Researcher: The residue that stands out on this target is an arginine in the middle of a helix, with another arginine one turn before it and more positive charge on either side. The target is a 4'-phosphopantetheinyl transferase domain-containing protein from the Colletotrichum acutatum species complex, and the binder is an 86-residue minibinder. Here are the two sequences.

Target: MLPPKRFPFPLQLGTDLCQISRIYRILASDKESRFLRRILTKDERLAIPADLKSADASATPSEYSKDDDFQTLKKRNPLLWKNASFLAGRFAAKEATFKAHPTRNLTWHDITIVRKRFEQLKNIGELNEAKEPKKLEAKETEPPSANGSGPPVAIVRSIHEGTPGQEVLLSISHDGDYATAVCLAFEAQSDG

Starting binder: GLRELKRILRYLKKPSSKAVDVLDKLQDKLDAASDAQEEVGDDGSPKSKAIRRKKRKLRRAIRKQKRVVRTLQRRVEIVERLIAQQ

This is the structural model for those sequences.
Amino acid sequence: MLPPKRFPFPLQLGTDLCQISRIYRILASDKESRFLRRILTKDERLAIPADLKSADASATPSEYSKDDDFQTLKKRNPLLWKNASFLAGRFAAKEATFKAHPTRNLTWHDITIVRKRFEQLKNIGELNEAKEPKKLEAKETEPPSANGSGPPVAIVRSIHEGTPGQEVLLSISHDGDYATAVCLAFEAQSDG
Amino acid sequence: GLRELKRILRYLKKPSSKAVDVLDKLQDKLDAASDAQEEVGDDGSPKSKAIRRKKRKLRRAIRKQKRVVRTLQRRVEIVERLIAQQ
Repeated sequence: MLPPKRFPFPLQLGTDLCQISRIYRILASDKESRFLRRILTKDERLAIPADLKSADASATPSEYSKDDDFQTLKKRNPLLWKNASFLAGRFAAKEATFKAHPTRNLTWHDITIVRKRFEQLKNIGELNEAKEPKKLEAKETEPPSANGSGPPVAIVRSIHEGTPGQEVLLSISHDGDYATAVCLAFEAQSDG
Repeated sequence: GLRELKRILRYLKKPSSKAVDVLDKLQDKLDAASDAQEEVGDDGSPKSKAIRRKKRKLRRAIRKQKRVVRTLQRRVEIVERLIAQQ
């Protein structure tokens, strides 16, 4: 069999699937704080919506069994389920991002998930119509932020200290007991 | 004006970030004590009781520090909201 030709674009895909009920059980346990600190940067933890932070209610017992289905868990503590669903998406997004960077040894804190603002997305469409480099450059310099309500993106830490991180494309979806993510990253030059 | 609000925001963000660093250190210490408790077991021994006392002290310190973080973050959020209204 002849060797196949390489994919003709410098792109890498990554995908992951994360079970929400597994995250739910971690959040209901005494491992919650350790898990959050391992997976999320300080900035990401500060950006968690305040209503989700209150889901650490002391009334969540350790009675949850591995055999409880996800609809039972969701019904029993809907706010904890909402928090688990959000975090499962972030977990899957970072795993997908790891897989999209096969030549790098990224850690959880090398990746920050932020959201674009809807105004930034609207302006991107206007840039395409305008065909003017000045407008495109100005709008491309506005960073995504944790306070945005648009689609999520991942910012991957540069290997060079003090340089800006690299935005990579990301999509997150939830269905049933699962969160999934897809990451599309530029396969940049070798870091040497 | 807007410049004054941004200056106030920078003034508030540093203590807020430092308070989170202190909280993270306290939580790391509690993690280590929890690991030690799992290794020893909860058997009423003097060693087990000493670990439980350390954990209780850490939990009280963490509760206090969480209130500090919450207060500082609320101040930051108020100033950010005022800036957004400009």

Researcher: That arginine is the target's R37, and its neighbour is R34. How does the starting binder meet them?

Modeller: With acids on its first helix. Binder D28 and D31 form salt bridges with R37, and D31 and D35 do so with R34. Further along, D24 pairs with R45 and D21 with K42. The structures are modelled, and the calls of better or worse are computed from them; nothing here is measured, so real binding is unknown.

Researcher: The first round is Q27D+D31E, plus E38Q. Q27 hydrogen-bonds to S33 and R37 and lies against R37, D31 holds both arginines, and E38 has no lasting contact. Would you expect this to destabilise the complex?

Modeller: Yes, the complex is predicted to be heavily destabilised, so the starting design remains the best design so far. The model finds no placement it trusts, so there are no new contacts to read. Both new acids carry the right charge for arginine, so charge alone doesn't explain the loss; glutamate's extra length at 31 may matter.

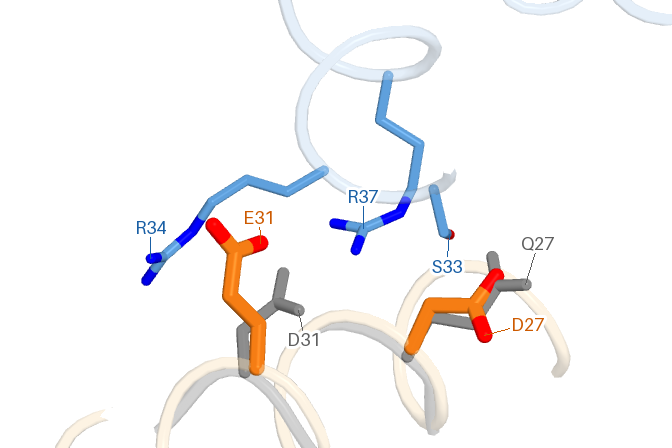
Q27D and D31E laid onto the earlier design's pose, with old side chains gray, new ones orange and the target's S33, R34 and R37 blue. The close-ups each come from a single predicted structure, whose polar contacts are dashed; a bond that most other predictions lack is treated as absent in the text.

Researcher: Next is a single mutation, V20A. V20 sits on the first helix and rests against the target's K42. Is it an improvement over the best design so far?

Modeller: No, it's predicted to be a large step backward, and V20 stays. The binder no longer settles in a reliable position. Alanine is smaller, so it probably offers too little nonpolar surface here. With nothing else changed, the loss belongs to this mutation.

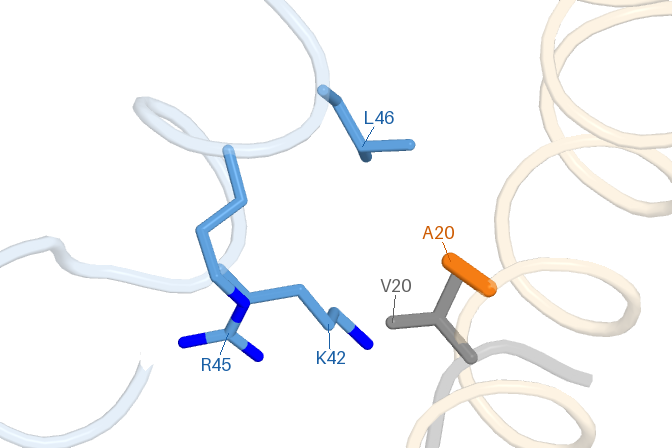
V20A beside the target's K42, R45 and L46.

Researcher: Now D24L+E38D. D24 has its salt bridge with R45, and E38 still touches nothing steadily. Would this variant bind less well?

Modeller: Yes, much less well by prediction, and the starting design is kept. No dependable pose comes out. Leucine can't pair with R45's charge, which is the likelier problem, though the two mutations aren't separated.

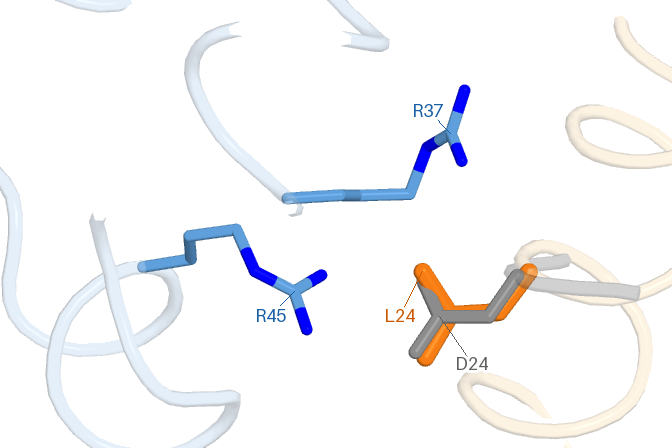
D24L laid onto the earlier design's pose, near the target's R37 and R45.

Researcher: This round is V20I+D31H+E38F. It alters the valine against K42, the aspartate shared by R34 and R37, and the idle E38. Is the complex destabilised?

Modeller: Yes, it's likely destabilised, by a plain margin rather than a large one, and the starting design stands. The placement is again uncertain. Losing aspartate's full negative charge beside two arginines is a plausible cause, but three mutations share the result.

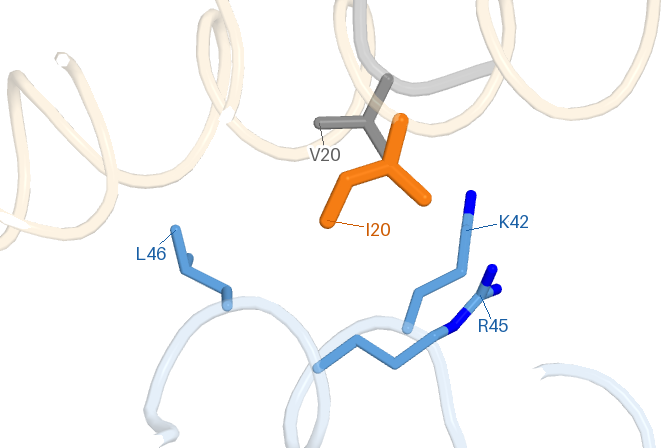
V20I beside the target's K42, R45 and L46.

Researcher: Then V20L+D28E. V20 covers K42, and D28 pairs with R37. Is this one an improvement?

Modeller: No, it's predicted to be on par, so it isn't carried forward. The binder shifts a little. L20 now lies against R45 and L46 instead of K42, E28 has only a marginal contact with R37, and Q27 loses its hydrogen bond there. Q73, on the second helix, gains one to the backbone of L46. Gains and losses may simply offset each other.

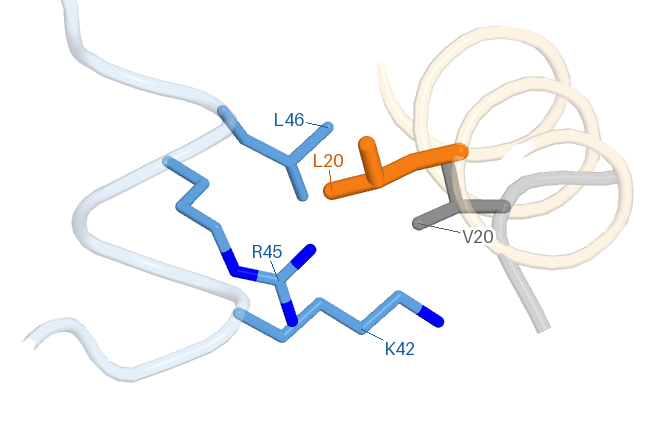
V20L beside the target's K42, R45 and L46.

Researcher: Next, D24I+Q27W+D35E. The old residues pair with R45, hydrogen-bond to S33 and R37, and pair with R34, in that order. Would it bind less well?

Modeller: Yes, far less well by prediction, and the starting design is retained. The model can't place the binder convincingly. Isoleucine removes the charge facing R45, a likely contributor, but the bulky tryptophan and the longer acid can't be ruled out.

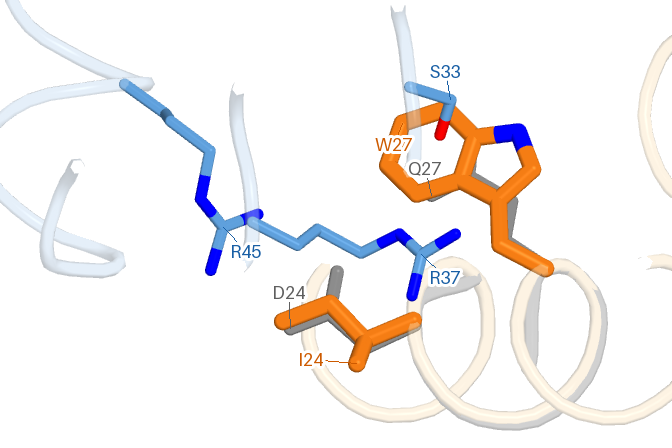
D24I and Q27W laid onto the earlier design's pose, near the target's S33, R37 and R45.

Researcher: What about D31W+E38V? D31 bridges R34 and R37, while E38 makes no steady contact. Does this destabilise the complex?

Modeller: Yes, strongly, according to the prediction, and D31 is kept. The new contacts can't be read with any confidence. Tryptophan can stack on arginine, but it can't neutralise its charge, and that may be what is missing.

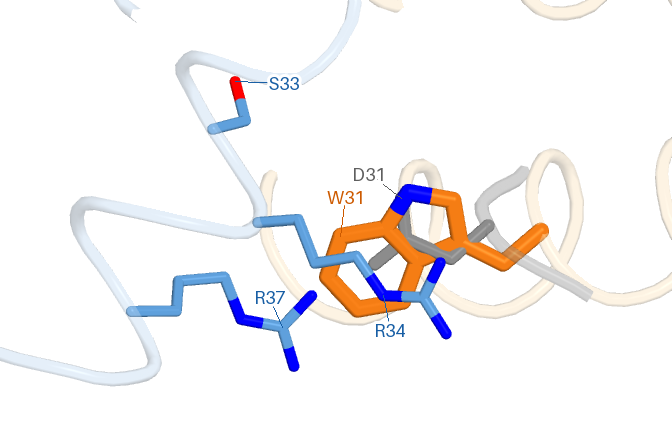
D31W near the target's S33, R34 and R37.

Researcher: Now three acids on one face of the helix: D28P+D31E+D35F. Together they hold R34 and R37. Is the variant an improvement?

Modeller: No, it's predicted to be a large step backward, and the starting design holds. No credible pose emerges. Proline tends to break a helix, which probably hurts here, though the other two mutations may contribute.

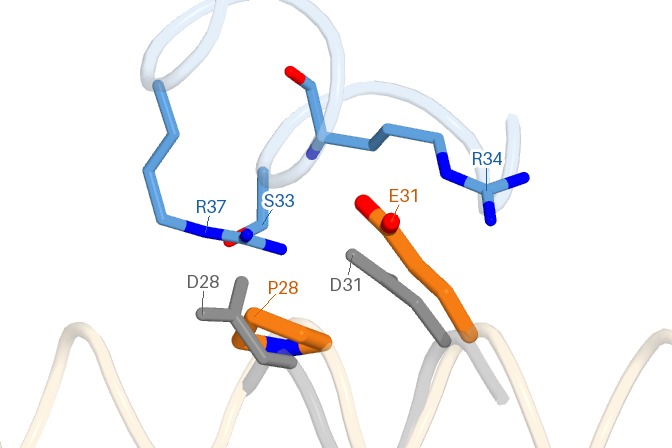
D28P and D31E laid onto the earlier design's pose, near the target's S33, R34 and R37.

Researcher: Next is D21S+D31T. D21 pairs with K42, and D31 with R34 and R37. Would it bind less well?

Modeller: Yes, much less well by prediction, so both aspartates stay. The binder's position can't be trusted. Serine and threonine are polar but uncharged, so they likely can't replace two acids facing basic residues.

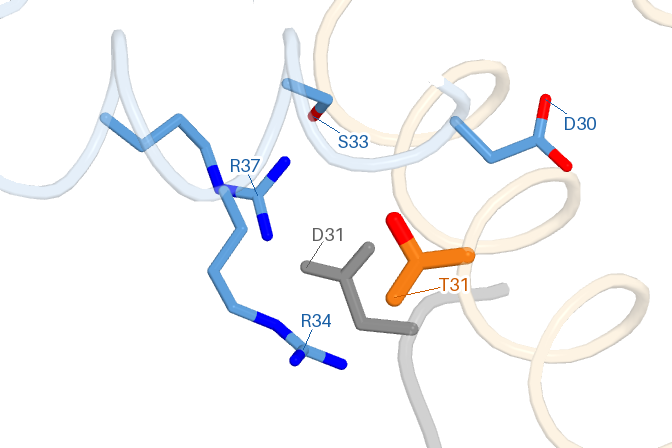
D31T near the target's D30, S33, R34 and R37.

Researcher: This round is S16E+Q73A. S16, near the start of the first helix, has no steady contact, and Q73, on the second, lies against L46. Would you expect the complex to be destabilised?

Modeller: No, it's likely stabilised, by a plain margin, and this variant becomes the best design so far. E16 now lies against L46, while A73 touches nothing steadily. Perhaps E16 covers L46 in place of Q73, but the two mutations aren't tested apart.

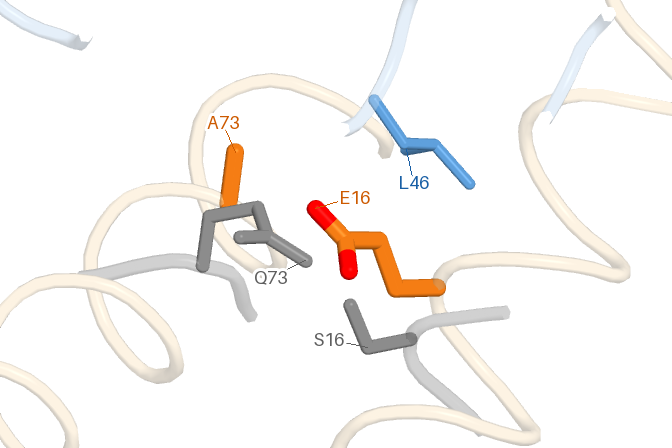
S16E and Q73A around the target's L46.

Researcher: From there, E16Q+Q27L+R75K. E16 covers L46, Q27 bonds to S33 and R37, and R75 is idle. Is it an improvement?

Modeller: No, it's predicted to be on par, so E16, Q27 and R75 stay. Q16 still covers L46, L27 keeps its contact with R37 but loses the hydrogen bonds, and K75 is as idle as R75. Contact with the nonpolar parts of these side chains may be enough to hold the level.

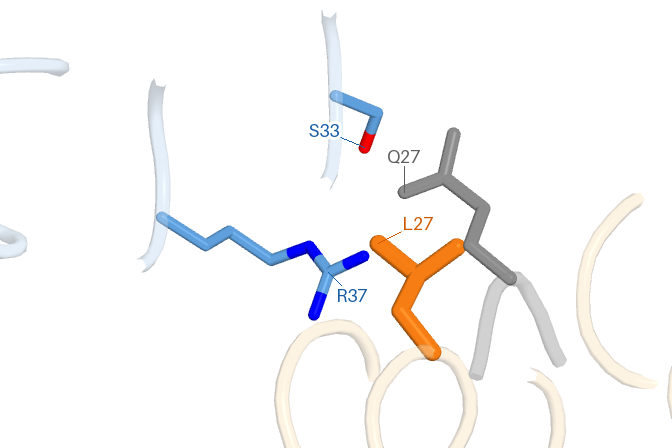
Q27L near the target's S33 and R37.

Researcher: Next, Q27S+S34I+R70W. Q27 has its contacts with S33 and R37; S34, on the first helix, and R70, on the second, have none that last. Would this bind less well?

Modeller: No, it's predicted to bind much better, and it becomes the best design so far. S27 keeps the hydrogen bond to S33, I34 lies against D30, and W70 covers K53 and S54. The pose shifts too: E16 pairs with K53, V20 reaches L46, and R59 pairs with the target's D30. The large aromatic surface of W70 may help, but the gain belongs to the set.

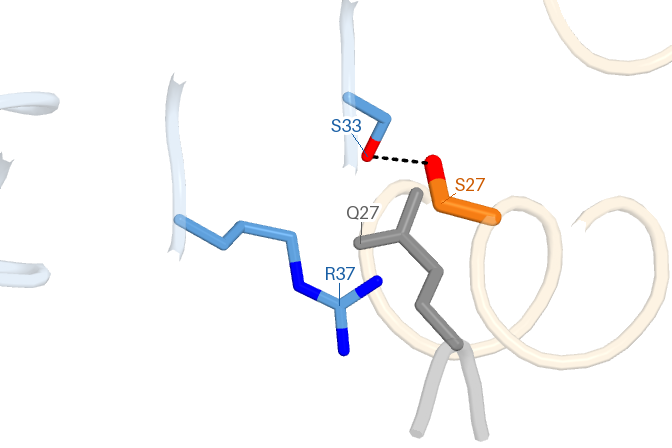
Q27S near the target's S33 and R37.

Researcher: Now E16P+D21A. E16 touches L46 and pairs with K53, and D21 pairs with K42. Does this destabilise the complex?

Modeller: Yes, severely by prediction, and E16 and D21 remain. The model offers no pose worth reading. Both mutations remove a negative charge that faces a lysine, which probably costs binding.

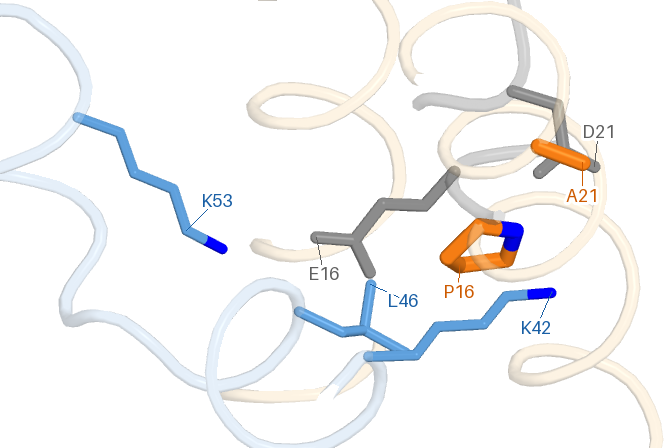
E16P and D21A near the target's K42, L46 and K53.

Researcher: A single mutation next, L30K. L30 is on the first helix and has no steady contact. Is it an improvement?

Modeller: Yes, a plain improvement by prediction, and K30 is carried forward in the new best design so far. Its side chain hydrogen-bonds to the backbone of the target's D30. Leucine's side chain can't form a hydrogen bond, so that new contact likely accounts for the gain.

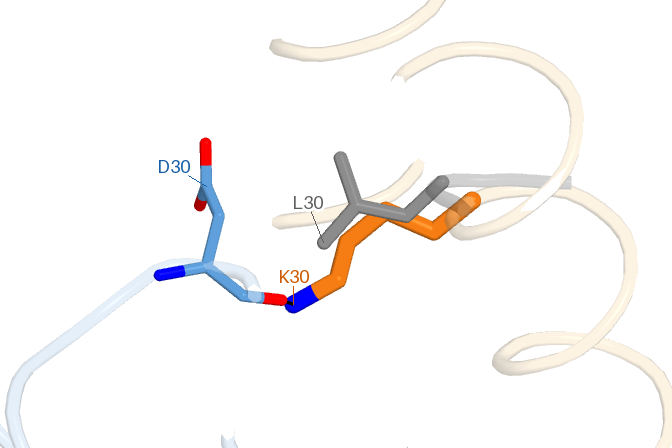
L30K at the target's D30.

Researcher: Then V20M+D31Y. V20 now covers K42 and L46. D31 pairs with R37, lies against R34, and hydrogen-bonds to it through its own backbone. Would it bind less well?

Modeller: Yes, far less well by prediction, so V20 and D31 stay. This time the contacts are readable, and there are more of them: M20 also reaches R45, and Y31 spreads over D30, K31, S33 and R34. But the salt bridge to R37 is gone, as are D35's to R34 and E38's to K31. Lost charge pairing probably outweighs the added surface.

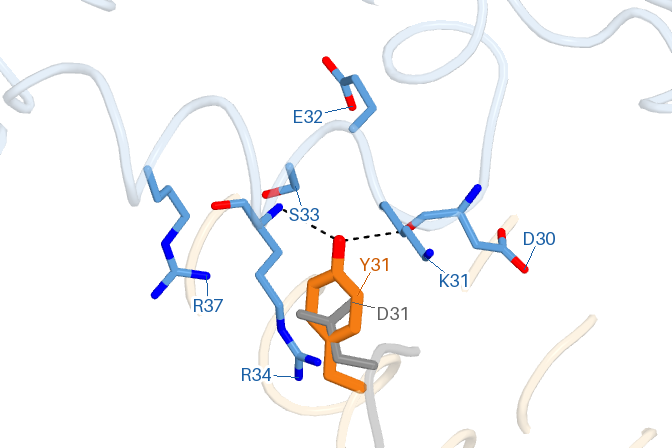
D31Y among the target's D30, K31, E32, S33, R34 and R37.

Researcher: Next, K14R. K14 is near the start of the first helix and touches nothing steadily. Does the mutation destabilise the complex?

Modeller: No, stability is predicted to stay about the same, and K14 is kept. R14 makes no steady contact either. One basic residue replaces another away from the interface, so little change is reasonable.

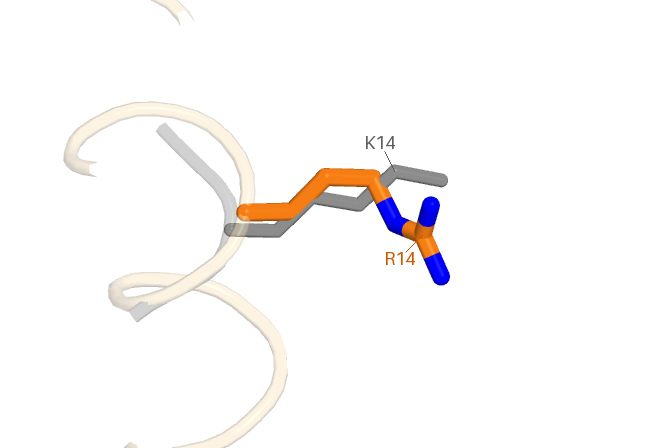
K14R, with no target residue close enough to be drawn.

Researcher: Now D24W+K66Q. D24 pairs with R45 and lies against R37. K66, on the second helix, pairs with E32, touches A55 and hydrogen-bonds to S58. Is it an improvement?

Modeller: No, it's predicted to be a large step backward, and both old residues stay. No reliable placement results. Each mutation removes a charge that has an opposite partner, a likely cause, but their shares can't be divided.

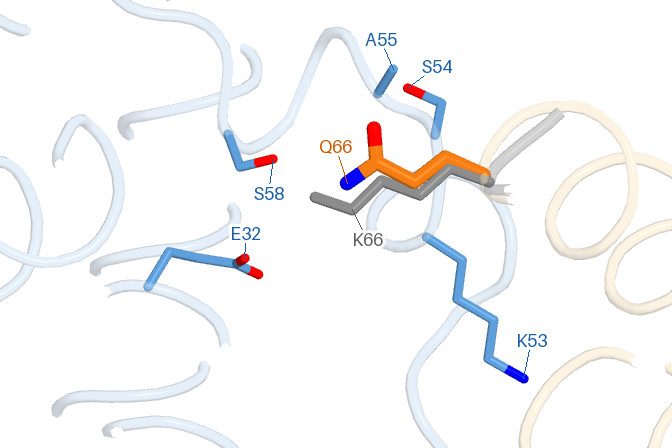
K66Q laid onto the earlier design's pose, near the target's E32, K53, S54, A55 and S58.

Researcher: And D21H+E77G? D21 pairs with K42. E77, on the second helix, lies against A50 and hydrogen-bonds to its backbone. Would it bind less well?

Modeller: Yes, much less well by prediction, and the best design so far is unchanged. Neither H21 nor G77 makes a steady contact. E16 loses K53, and K66 loses A55 and S58, while S27 gains contact with R37. Glycine has no side chain to reach A50, so some loss there is expected.

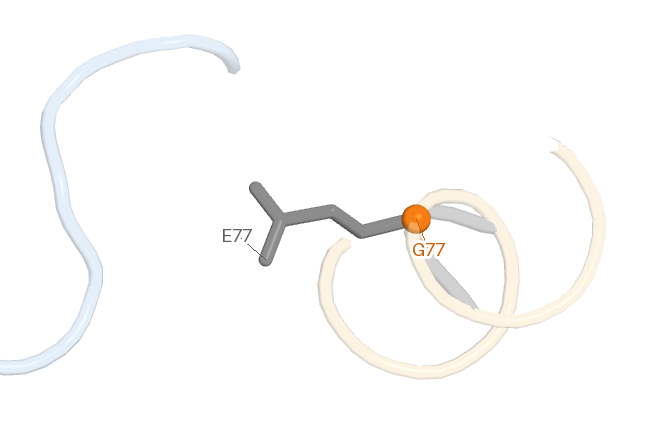
E77G, with the old binder laid onto the new pose and no target residue close enough to be drawn.

Researcher: Which design comes out on top overall?

Modeller: The one with S16E, Q73A, Q27S, S34I, R70W and L30K, predicted to be far better than the start.

Final binder: GLRELKRILRYLKKPESKAVDVLDKLSDKKDAAIDAQEEVGDDGSPKSKAIRRKKRKLRRAIRKQKRVVWTLARRVEIVERLIAQQ

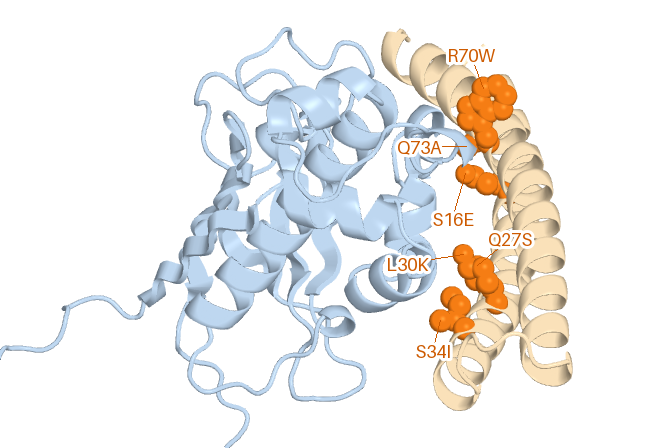
The whole final complex, target pale blue and binder pale orange, with the side chains that differ from the start as orange spheres.

Researcher: So what does this target want from a binder?

Modeller: The predictions favour short acids along the first helix: D21 for K42, D24 for R45, D28 and D31 for R37, and D35 for R34. Every replacement tried at 21, 24, 31 and 35 comes with a loss, though always alongside other mutations. Position 28 is less strict, since glutamate holds level there in one pairing.

Researcher: And the other positions?

Modeller: Position 20 wants a nonpolar side chain larger than alanine; valine serves well, and leucine holds level in company. At 16, glutamate or glutamine can cover L46. Position 27 accepts serine, and leucine in one combination. K30 suits the backbone of D30. On the second helix, K66 for E32, W70 over K53 and S54, and E77 at A50 look worth keeping, although W70's own share is untested.

Researcher: What should a designer avoid?

Modeller: The predictions speak against trading the acids that face the arginines and lysines for nonpolar, aromatic or uncharged polar residues, even when the new side chain touches more of the target. They also give no support for proline within the first helix, at 16 or 28, though both cases include other mutations.